Client: My target is a bacterial HicA family toxin from a type II toxin-antitoxin system: MNQKTYNDVISGKSDNNINFSDFCNLIVDLGFSFKGQKGSHKSYYHNGINERMTVQNANSKAKGYQVRQLRNIINKHSL

My starting binder is a nanobody: QVQLVESGGGLVQAGGSLTLSCVASGRTDSISVTGWFRQAPGKEREFVAAIISLSGNTNYADSVKGRFTISRDDAKNTVYLQMNSLKPEETAVYYCAAQLTNTGRYGPEYFDYWGQGTQVTVSS

Computed backbone of the complex, before any changes:
């Protein structure tokens, strides 16, 4: 389980400094299924809560707005 | 592989309290959700409570809110169910269950591993 990455996403204090691989691993740990990759874009779907994430590798970091998107999903569904 | 073992069941008078324990072993770091279910004779297994490993967030069946509390001790790989103000209709076998992936759903079909159950009998 990616507890440190989860805490960093929820805090909102690290949005521009989250490692991309850790971010993708957290998305899977939260119950999303990988749906495909097109170039630098990875797509995920969470069937149980009907939420989607498309994420991009930006120099080994997750994009800040995608970190905020995931935080909003976590808060909305109490993940 | 994950193994779950319940304990703490027994006979208690109506209005009384009881604490159940669920000890997890094996690949416990792969557990996303731990929950409690119960099954009374002749009835379907029903959701009671759950706790989410990453967040610590809890969920309860409406029938037990305010009376039951789920909690955990990560050092012991143990999840507890504190049951207060017990009613005779809460007589059942109580099961610990785990999801490897947080499905966001609490039907019994969404849980991957199950304990053998512990009997709780609430006398009137």
């Amino acid at each position: 389980m990616n507890q440190k990455t989860y805490n960093d996403v929820i805090s909102g204090k690290s949005d521009n400094n989250i490692n991309f691989s850790d971010f993708c691993n957290l998305i899977v740990d939260l119950g999303f299924s990988f749906k495909g990759q097109k170039g630098s874009h990875k797509s995920y779907y969470h069937n149980g809560i009907n939420e989607r994430m498309t994420v991009q590798n930006a120099n080994s970091k997750a994009k800040g707005y995608q970190v905020r998107q995931l935080r909003n999903i976590i808060n909305k569904h109490s993940l | 592989q994950v193994q779950l073992v319940e304990s703490g069941g027994g006979l208690v008078q109506a209005g009384g309290s009881l604490t159940l324990s669920c000890v997890a072993s094996g690949r416990t770091d792969s557990i996303s959700v731990t929950g409690w279910f119960r099954q009374a004779p002749g009835k379907e297994r029903e959701f009671v409570a759950a706790i989410i490993s990453l967040s610590g967030n809890t969920n309860y069946a409406d029938s037990v809110k305010g009376r039951f509390t789920i909690s955990r001790d990560d050092a012991k790989n143990t999840v507890y169910l504190q049951m207060n103000s017990l009613k005779p209709e809460e007589t059942a076998v109580y099961y610990c269950a785990a999801q490897l992936t947080n499905t966001g759903r609490y039907g019994p079909e969404y849980f991957d591993y199950w304990g053998q159950g512990t009997q709780v009998t609430v006398s009137s």

Where do they meet?

Consultant: The target site combines helical residues, including Gln3, Tyr6 and Leu30, with Met1, Gly31, the His46 to Ile49 stretch and the tail ending at Leu79. From the nanobody's CDR2, Ile52 rests against Leu79, Leu54 nestles among Met1, Gln3, Tyr6 and Leu30, and Ser55 and Asn57 hydrogen bond to the tail's backbone. In CDR3, Thr101 meets Gly31, Asn102 makes a backbone hydrogen bond to His46, and Arg105 lies against Gly48.

Numbering is sequential along each chain, not an antibody scheme. All structures and binding outcomes here are computed predictions, not measurements.

Client: What does Leu54→Ile + Asn102→Thr + Arg105→Tyr do to the binder?

Consultant: Predicted affinity decreases sharply. No reliable binding pose emerges, so there are no new contacts to inspect. The mutations disturb three contact points across both loops, and their effects can't be separated.

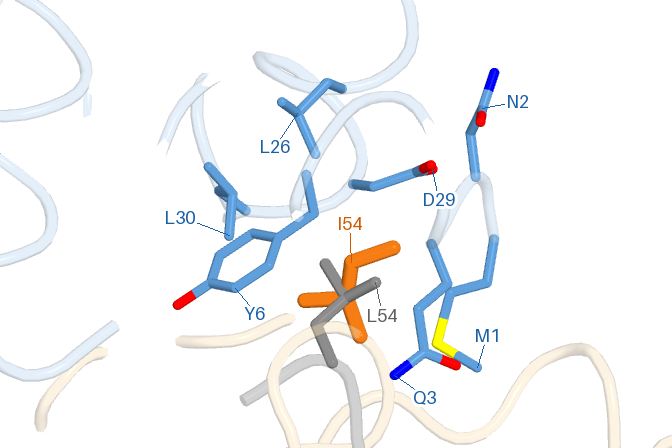
Leu54→Ile beside target Met1, Gln3, Tyr6 and Leu30, with the old side chain gray, the new one orange and target residues blue. Here and below, any dashes link polar atoms that lie close in one sampled model; some don't hold up in repeat predictions, and the text doesn't count them.

Client: How about Asp29→Glu + Thr58→Pro + Asn102→Leu?

Consultant: This is predicted to bind better, and it becomes the working design. Leu102 keeps the backbone hydrogen bond to the target's His46 and adds packing against Leu30 and Leu79. Burying leucine between leucines is the likeliest explanation, though it isn't tested alone. Binder residue 29 only grazes Met1 either way, and residue 58 makes no lasting contact.

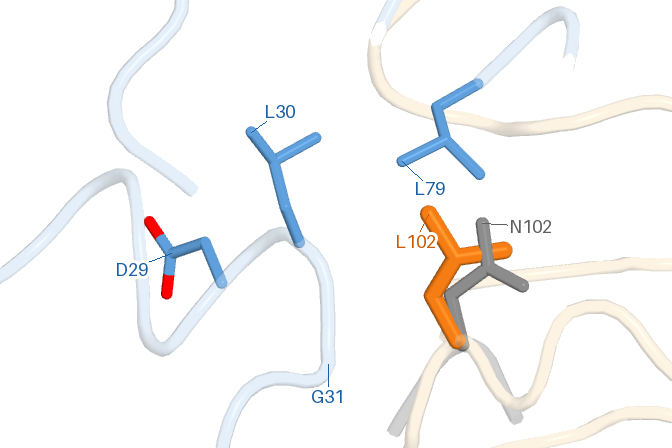
Asn102→Leu near target Asp29, Leu30, Gly31 and Leu79.

Client: And Leu102→Asn + Arg105→Asn on that design?

Consultant: The pair is predicted to weaken binding greatly. The model finds no dependable pose. Asparagine gives up the hydrophobic side chain at 102 and much of the reach of Arg105, which in the working design also hydrogen bonds to the backbone of the target's Gly48.

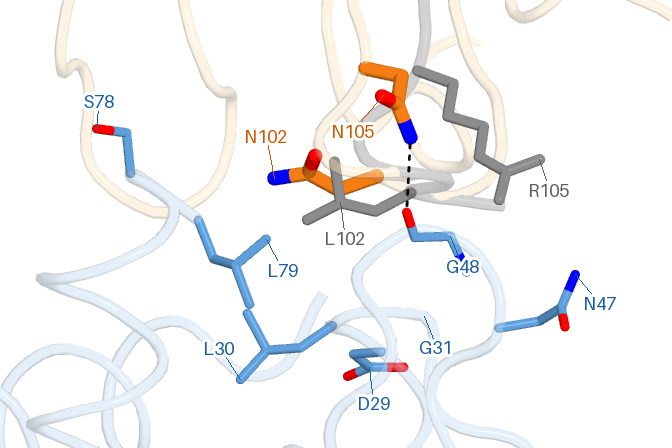
Leu102→Asn + Arg105→Asn with target Leu30, Asn47, Gly48 and Leu79.

Client: What happens with Ile31→Trp + Ile52→Met?

Consultant: There is a large decrease in predicted affinity. Ile52 sits against the target's Leu79, whereas the more flexible methionine only skims Ser78 and Leu79, which suggests a looser fit. Trp31, in CDR1, merely brushes Met1 as isoleucine does, so its bulk earns no extra contact.

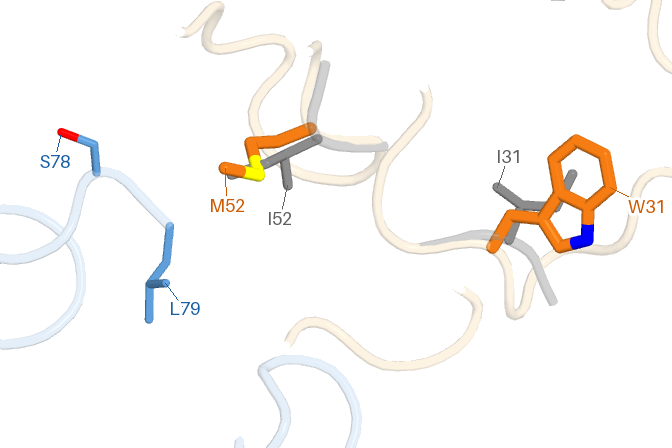
Ile52→Met + Ile31→Trp, with target Ser78 and Leu79.

Client: What about Ser55→Ile + Asn57→Ser?

Consultant: That design is predicted to bind far worse, and it has no trustworthy pose. In the working design, Ser55 touches the target's Tyr6 and bonds to the Leu79 backbone, while Asn57 bonds to the backbone of Ser78 and Leu79. Isoleucine has no hydroxyl and serine is shorter than asparagine, so the hold on the tail probably suffers.

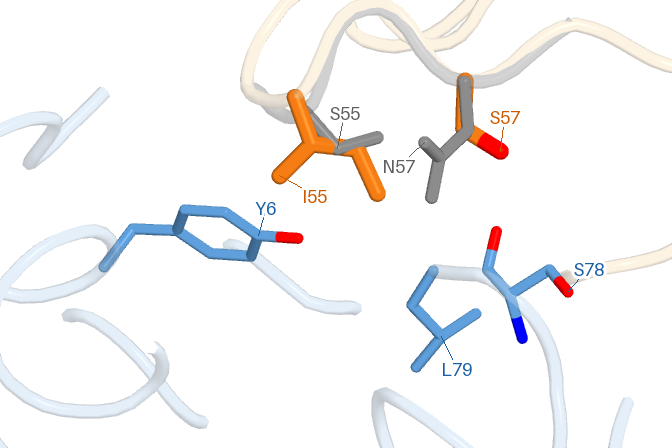
Ser55→Ile + Asn57→Ser laid onto the earlier design's pose, beside target Tyr6, Ser78 and Leu79.

Client: How does Ile52→Thr + Leu102→His fare?

Consultant: Predicted affinity falls steeply. The complex can't be modelled with confidence. Both original side chains lean on the target's Leu79, and both replacements are more polar, so poorer hydrophobic packing is a reasonable guess.

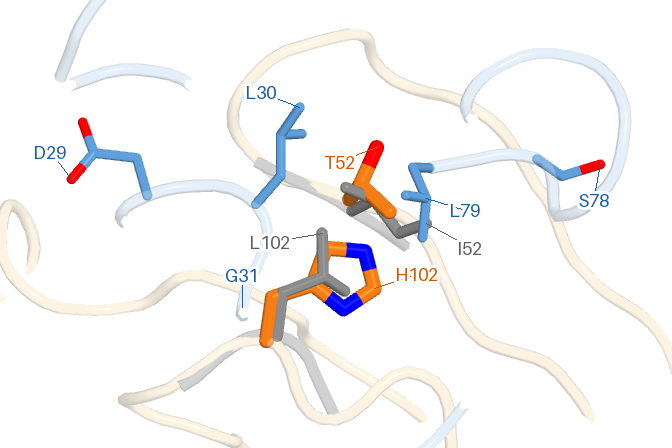
Leu102→His + Ile52→Thr near target Leu30, Gly31, Ser78 and Leu79.

Client: Take Thr101→Ser + Gly104→Asn.

Consultant: Predicted affinity increases, making this the working design. Gly104 has no side chain and hardly reaches the target's His46 and Ile49, but asparagine settles against Ile49 and Leu79. Ser101 gives up what had become only a faint touch on Gly31. Filling the space at 104 is the more plausible source of the gain.

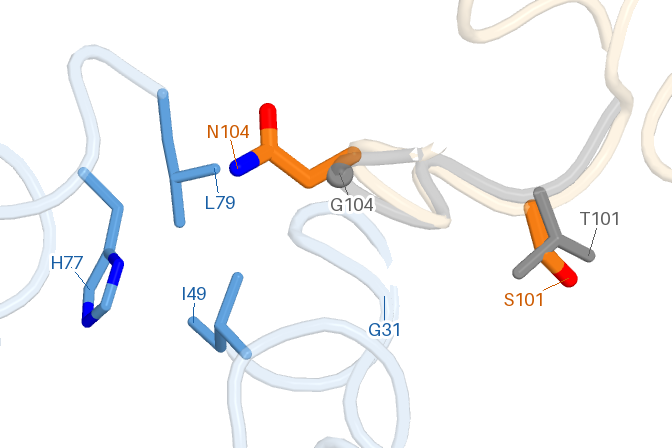
Gly104→Asn + Thr101→Ser with target Gly31, Ile49, His77 and Leu79.

Client: What of Ile31→Val + Ser55→Leu + Asn104→Asp?

Consultant: These mutations are predicted to weaken binding severely. No credible pose remains. Leu55 can't make serine's hydrogen bond to the target's tail, and Asp104 would put a negative charge near Ile49 and the end of the chain at Leu79. Either could hurt, while position 31 has little contact to lose.

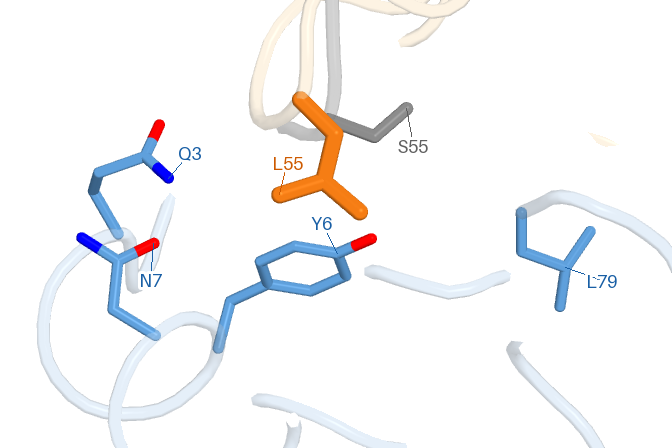
Ser55→Leu laid onto the earlier design's pose, near target Gln3, Tyr6, Asn7 and Leu79.

Client: And Glu29→His + Ile52→Thr + Ser53→Phe?

Consultant: It is predicted to bind worse. Phe53 gains packing on the target's Met1, where serine only grazes Gln3, and His29 stays peripheral. However, Thr52 loses its hold on Leu79, and both Ser55 and Asn57 lose their bonds to that residue's backbone. The new aromatic contact apparently can't make up for a loosened tail.

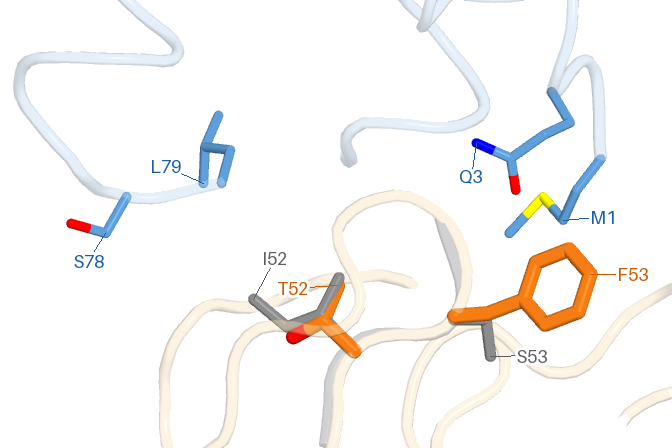
Ser53→Phe + Ile52→Thr beside target Met1, Gln3, Ser78 and Leu79.

Client: What do you expect from Glu29→Asp + Asn104→Lys?

Consultant: They are predicted to strengthen binding, and both carry into the working design. Lys104 keeps the packing on the target's Ile49 and Leu79 and adds a hydrogen bond to the His77 backbone. Lysine seems suited here, with a long carbon chain for the hydrophobic surface and an amine beyond it. Arg105 also gains a bond to the Asn47 backbone. Binder residue 29 returns to its starting identity, still just brushing Met1.

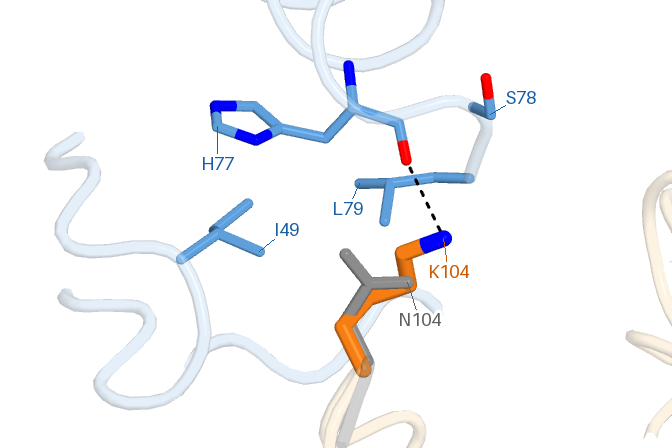
Asn104→Lys among target Ile49, His77, Ser78 and Leu79.

Client: How about Ser53→Asp + Lys104→Val?

Consultant: Predicted affinity decreases greatly. Valine still meets the target's Ile49 but loses Leu79 and the His77 bond, and Arg105 no longer lies against Gly48. Asp53 only skims Met1 and Gln3. Hydrophobicity without reach seems insufficient at 104, although the added charge at 53 may contribute.

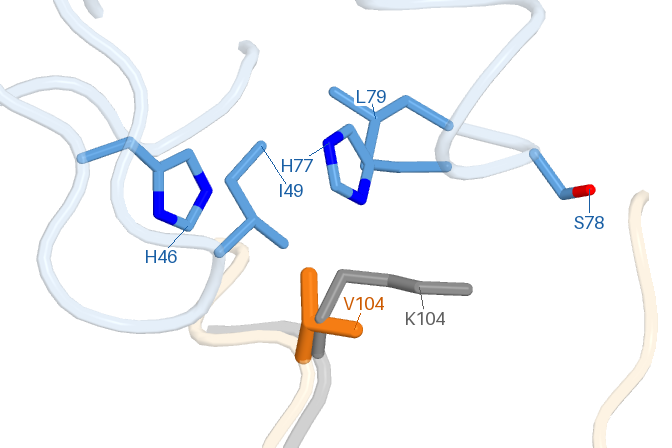
Lys104→Val with target His46, Ile49, His77 and Leu79.

Client: What does Ile52→Leu + Leu54→Val do?

Consultant: The design is predicted to bind worse. Leu52 still rests on the target's Leu79. Val54 keeps Met1, Tyr6 and Leu30 and picks up Asp29, but loses both the packing and the backbone hydrogen bond with Gln3, which bonds to the binder's Ser53 instead. The shorter side chain may fill this pocket less well.

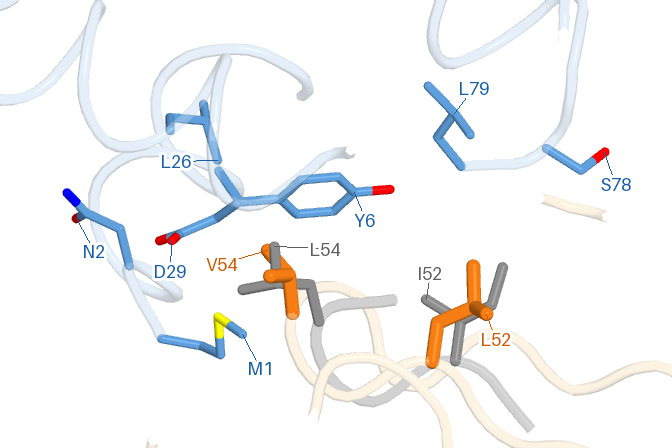
Leu54→Val + Ile52→Leu near target Met1, Tyr6, Leu26, Asp29 and Leu79.

Client: And Ile31→Pro + Leu102→Lys?

Consultant: Binding is predicted to weaken drastically, and the model can't settle on a pose. Lys102 would bring a charge to the spot between the target's Leu30 and Leu79, where burying it is probably costly. Proline could also distort CDR1, even though Ile31 hardly meets the target.

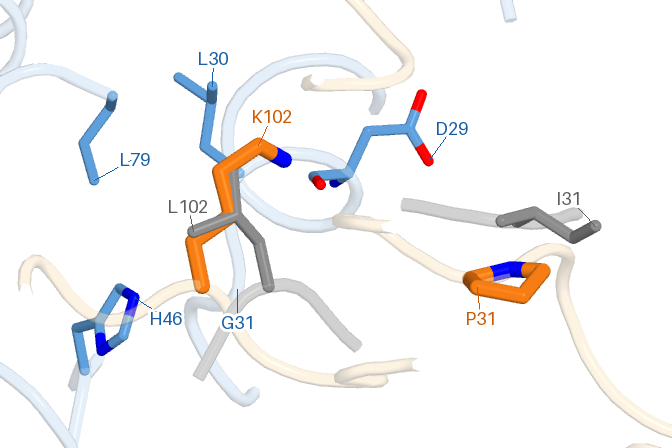
Leu102→Lys + Ile31→Pro, with target Asp29, Leu30, His46 and Leu79.

Client: What about Leu54→Ile + Asn57→Leu + Leu102→Asn?

Consultant: A large drop in affinity is predicted. Ile54 keeps most of leucine's contacts but loses the target's Leu30. Asn102 retains the His46 bond while losing Leu30 and Leu79. Leu57 lies against Ser78 without asparagine's hydrogen bonds, and Ser55 loses its bond to Leu79 too. Lys104 gains one to the Ser78 backbone, seemingly too little to offset these losses.

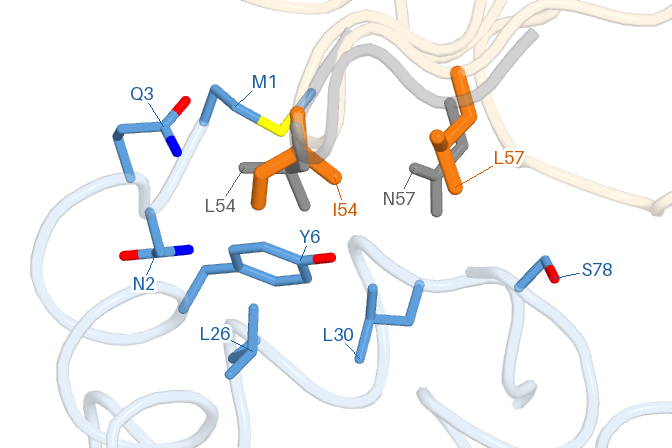
Leu54→Ile + Asn57→Leu near target Met1, Gln3, Tyr6, Leu30 and Ser78.

Client: How does Leu102→Pro + Arg105→Thr do?

Consultant: It is predicted to bind much worse. Pro102 sits against the target's Asp29, Leu30 and Gly31, without the Leu79 contact or the His46 bond; notably, proline has no backbone NH to donate. Thr105 loses both Asn47 and Gly48. Ile52, Ser55 and Asn57 also let go of Leu79, suggesting that CDR3 helps hold CDR2 in place on the target.

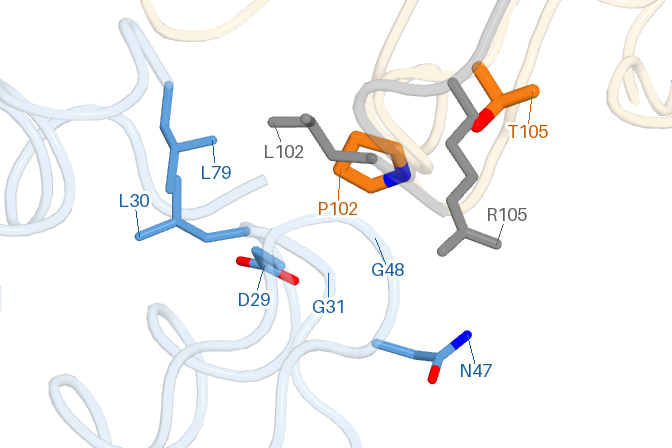
Leu102→Pro + Arg105→Thr with target Leu30, Gly31, Asn47, Gly48 and Leu79.

Client: What happens with Leu54→Ser + Thr103→Leu?

Consultant: Predicted affinity decreases substantially. No convincing pose is found. A small polar serine would leave much of the pocket by the target's Met1, Tyr6 and Leu30 empty. Thr103 only brushes His46 and Gly48, but a larger residue there may have its own cost.

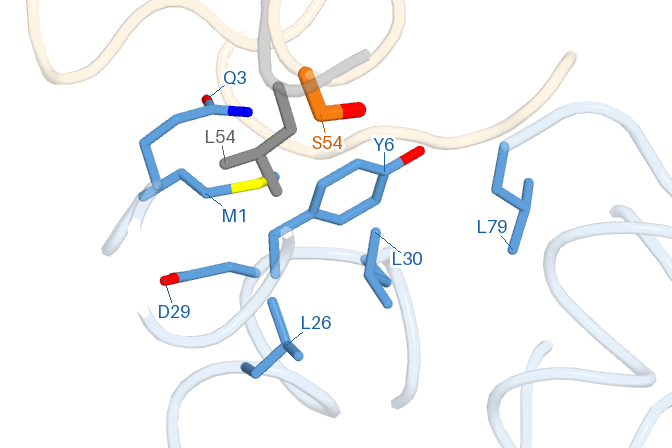
Leu54→Ser beside target Met1, Gln3, Tyr6, Leu26 and Leu30.

Client: And Leu54→Phe + Arg105→Phe?

Consultant: This pair is predicted to weaken binding. Phe54 keeps all of leucine's contacts and adds the target's Leu26 and Asp29, yet Ser55 loses Tyr6 and Asn57 loses its bond to Leu79. Phe105 still covers Gly48 but can't make arginine's bond to Asn47. The extra packing may come at the expense of neighboring contacts, though neither mutation is tested alone.

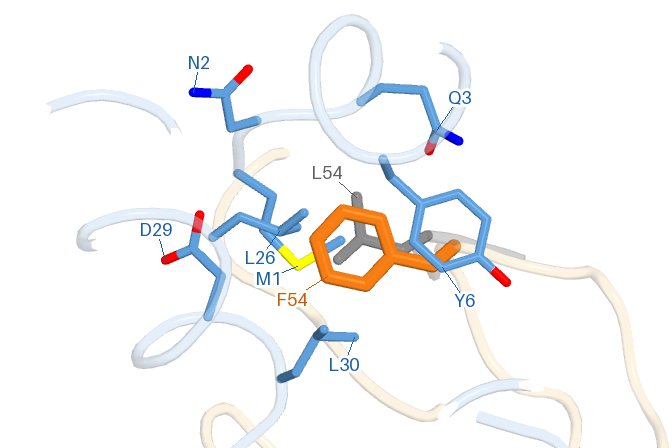
Leu54→Phe among target Met1, Gln3, Tyr6, Leu26, Asp29 and Leu30.

Client: What about Ser32→Phe + Leu54→Asn + Arg105→Tyr?

Consultant: The design is predicted to bind far worse, and its placement is too uncertain to read contacts. Asn54 would put a polar amide in a largely hydrophobic pocket, and Tyr105 lacks arginine's charged tip. Phe32 adds bulk where serine only grazes the target's Met1 and Asp29. Any of these could be responsible.

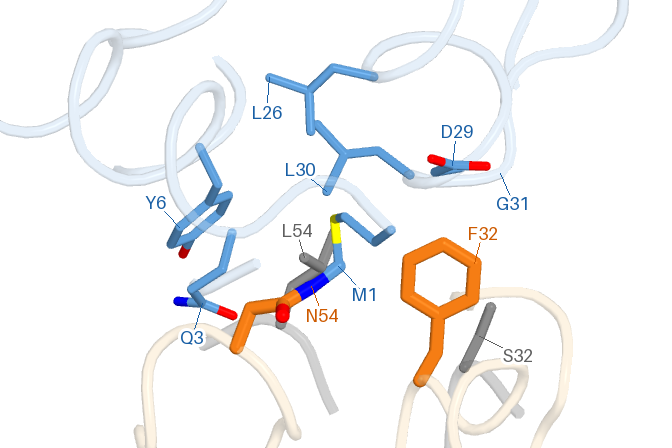
Leu54→Asn + Ser32→Phe near target Met1, Tyr6, Asp29 and Leu30.

Client: Which design comes out best overall?

Consultant: The working design, which differs from the start by Thr58→Pro + Thr101→Ser + Asn102→Leu + Gly104→Lys: QVQLVESGGGLVQAGGSLTLSCVASGRTDSISVTGWFRQAPGKEREFVAAIISLSGNPNYADSVKGRFTISRDDAKNTVYLQMNSLKPEETAVYYCAAQLSLTKRYGPEYFDYWGQGTQVTVSS

It is predicted to bind far better than the starting nanobody, with a confidently modelled interface.

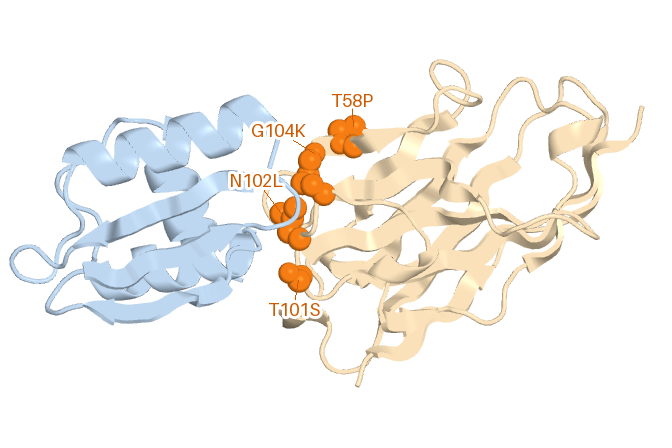
The whole final complex, with the target pale blue, the binder pale orange and side chains that differ from the start as orange spheres.

Client: So what does this target want from a binder?

Consultant: The predictions favor surrounding the target's Leu79 with both packing and hydrogen bonds. In CDR2, that means isoleucine at 52 against its side chain, with small polar Ser55 and Asn57 bonding to the tail's backbone. Position 54 suits a medium-sized hydrophobic residue, leucine, in the pocket formed by Met1, Gln3, Tyr6 and Leu30.

In CDR3, they favor leucine at 102, bridging Leu30 and Leu79 while its backbone bonds to His46. Long side chains with hydrogen-bonding tips suit the next contacts: Lys104 across Ile49 and Leu79 to His77, and Arg105 at Asn47 and Gly48. Pro58 and Ser101 are carried along without a clear interface role.

The predictions argue against polar or charged residues at 54 and 102, proline at 102, hydrophobic replacements at 55 and 57, and shortening 104 or 105. Because the mutations come in groups, each preference is an inference, but added packing elsewhere repeatedly fails to help when the bonds to Leu79 are lost.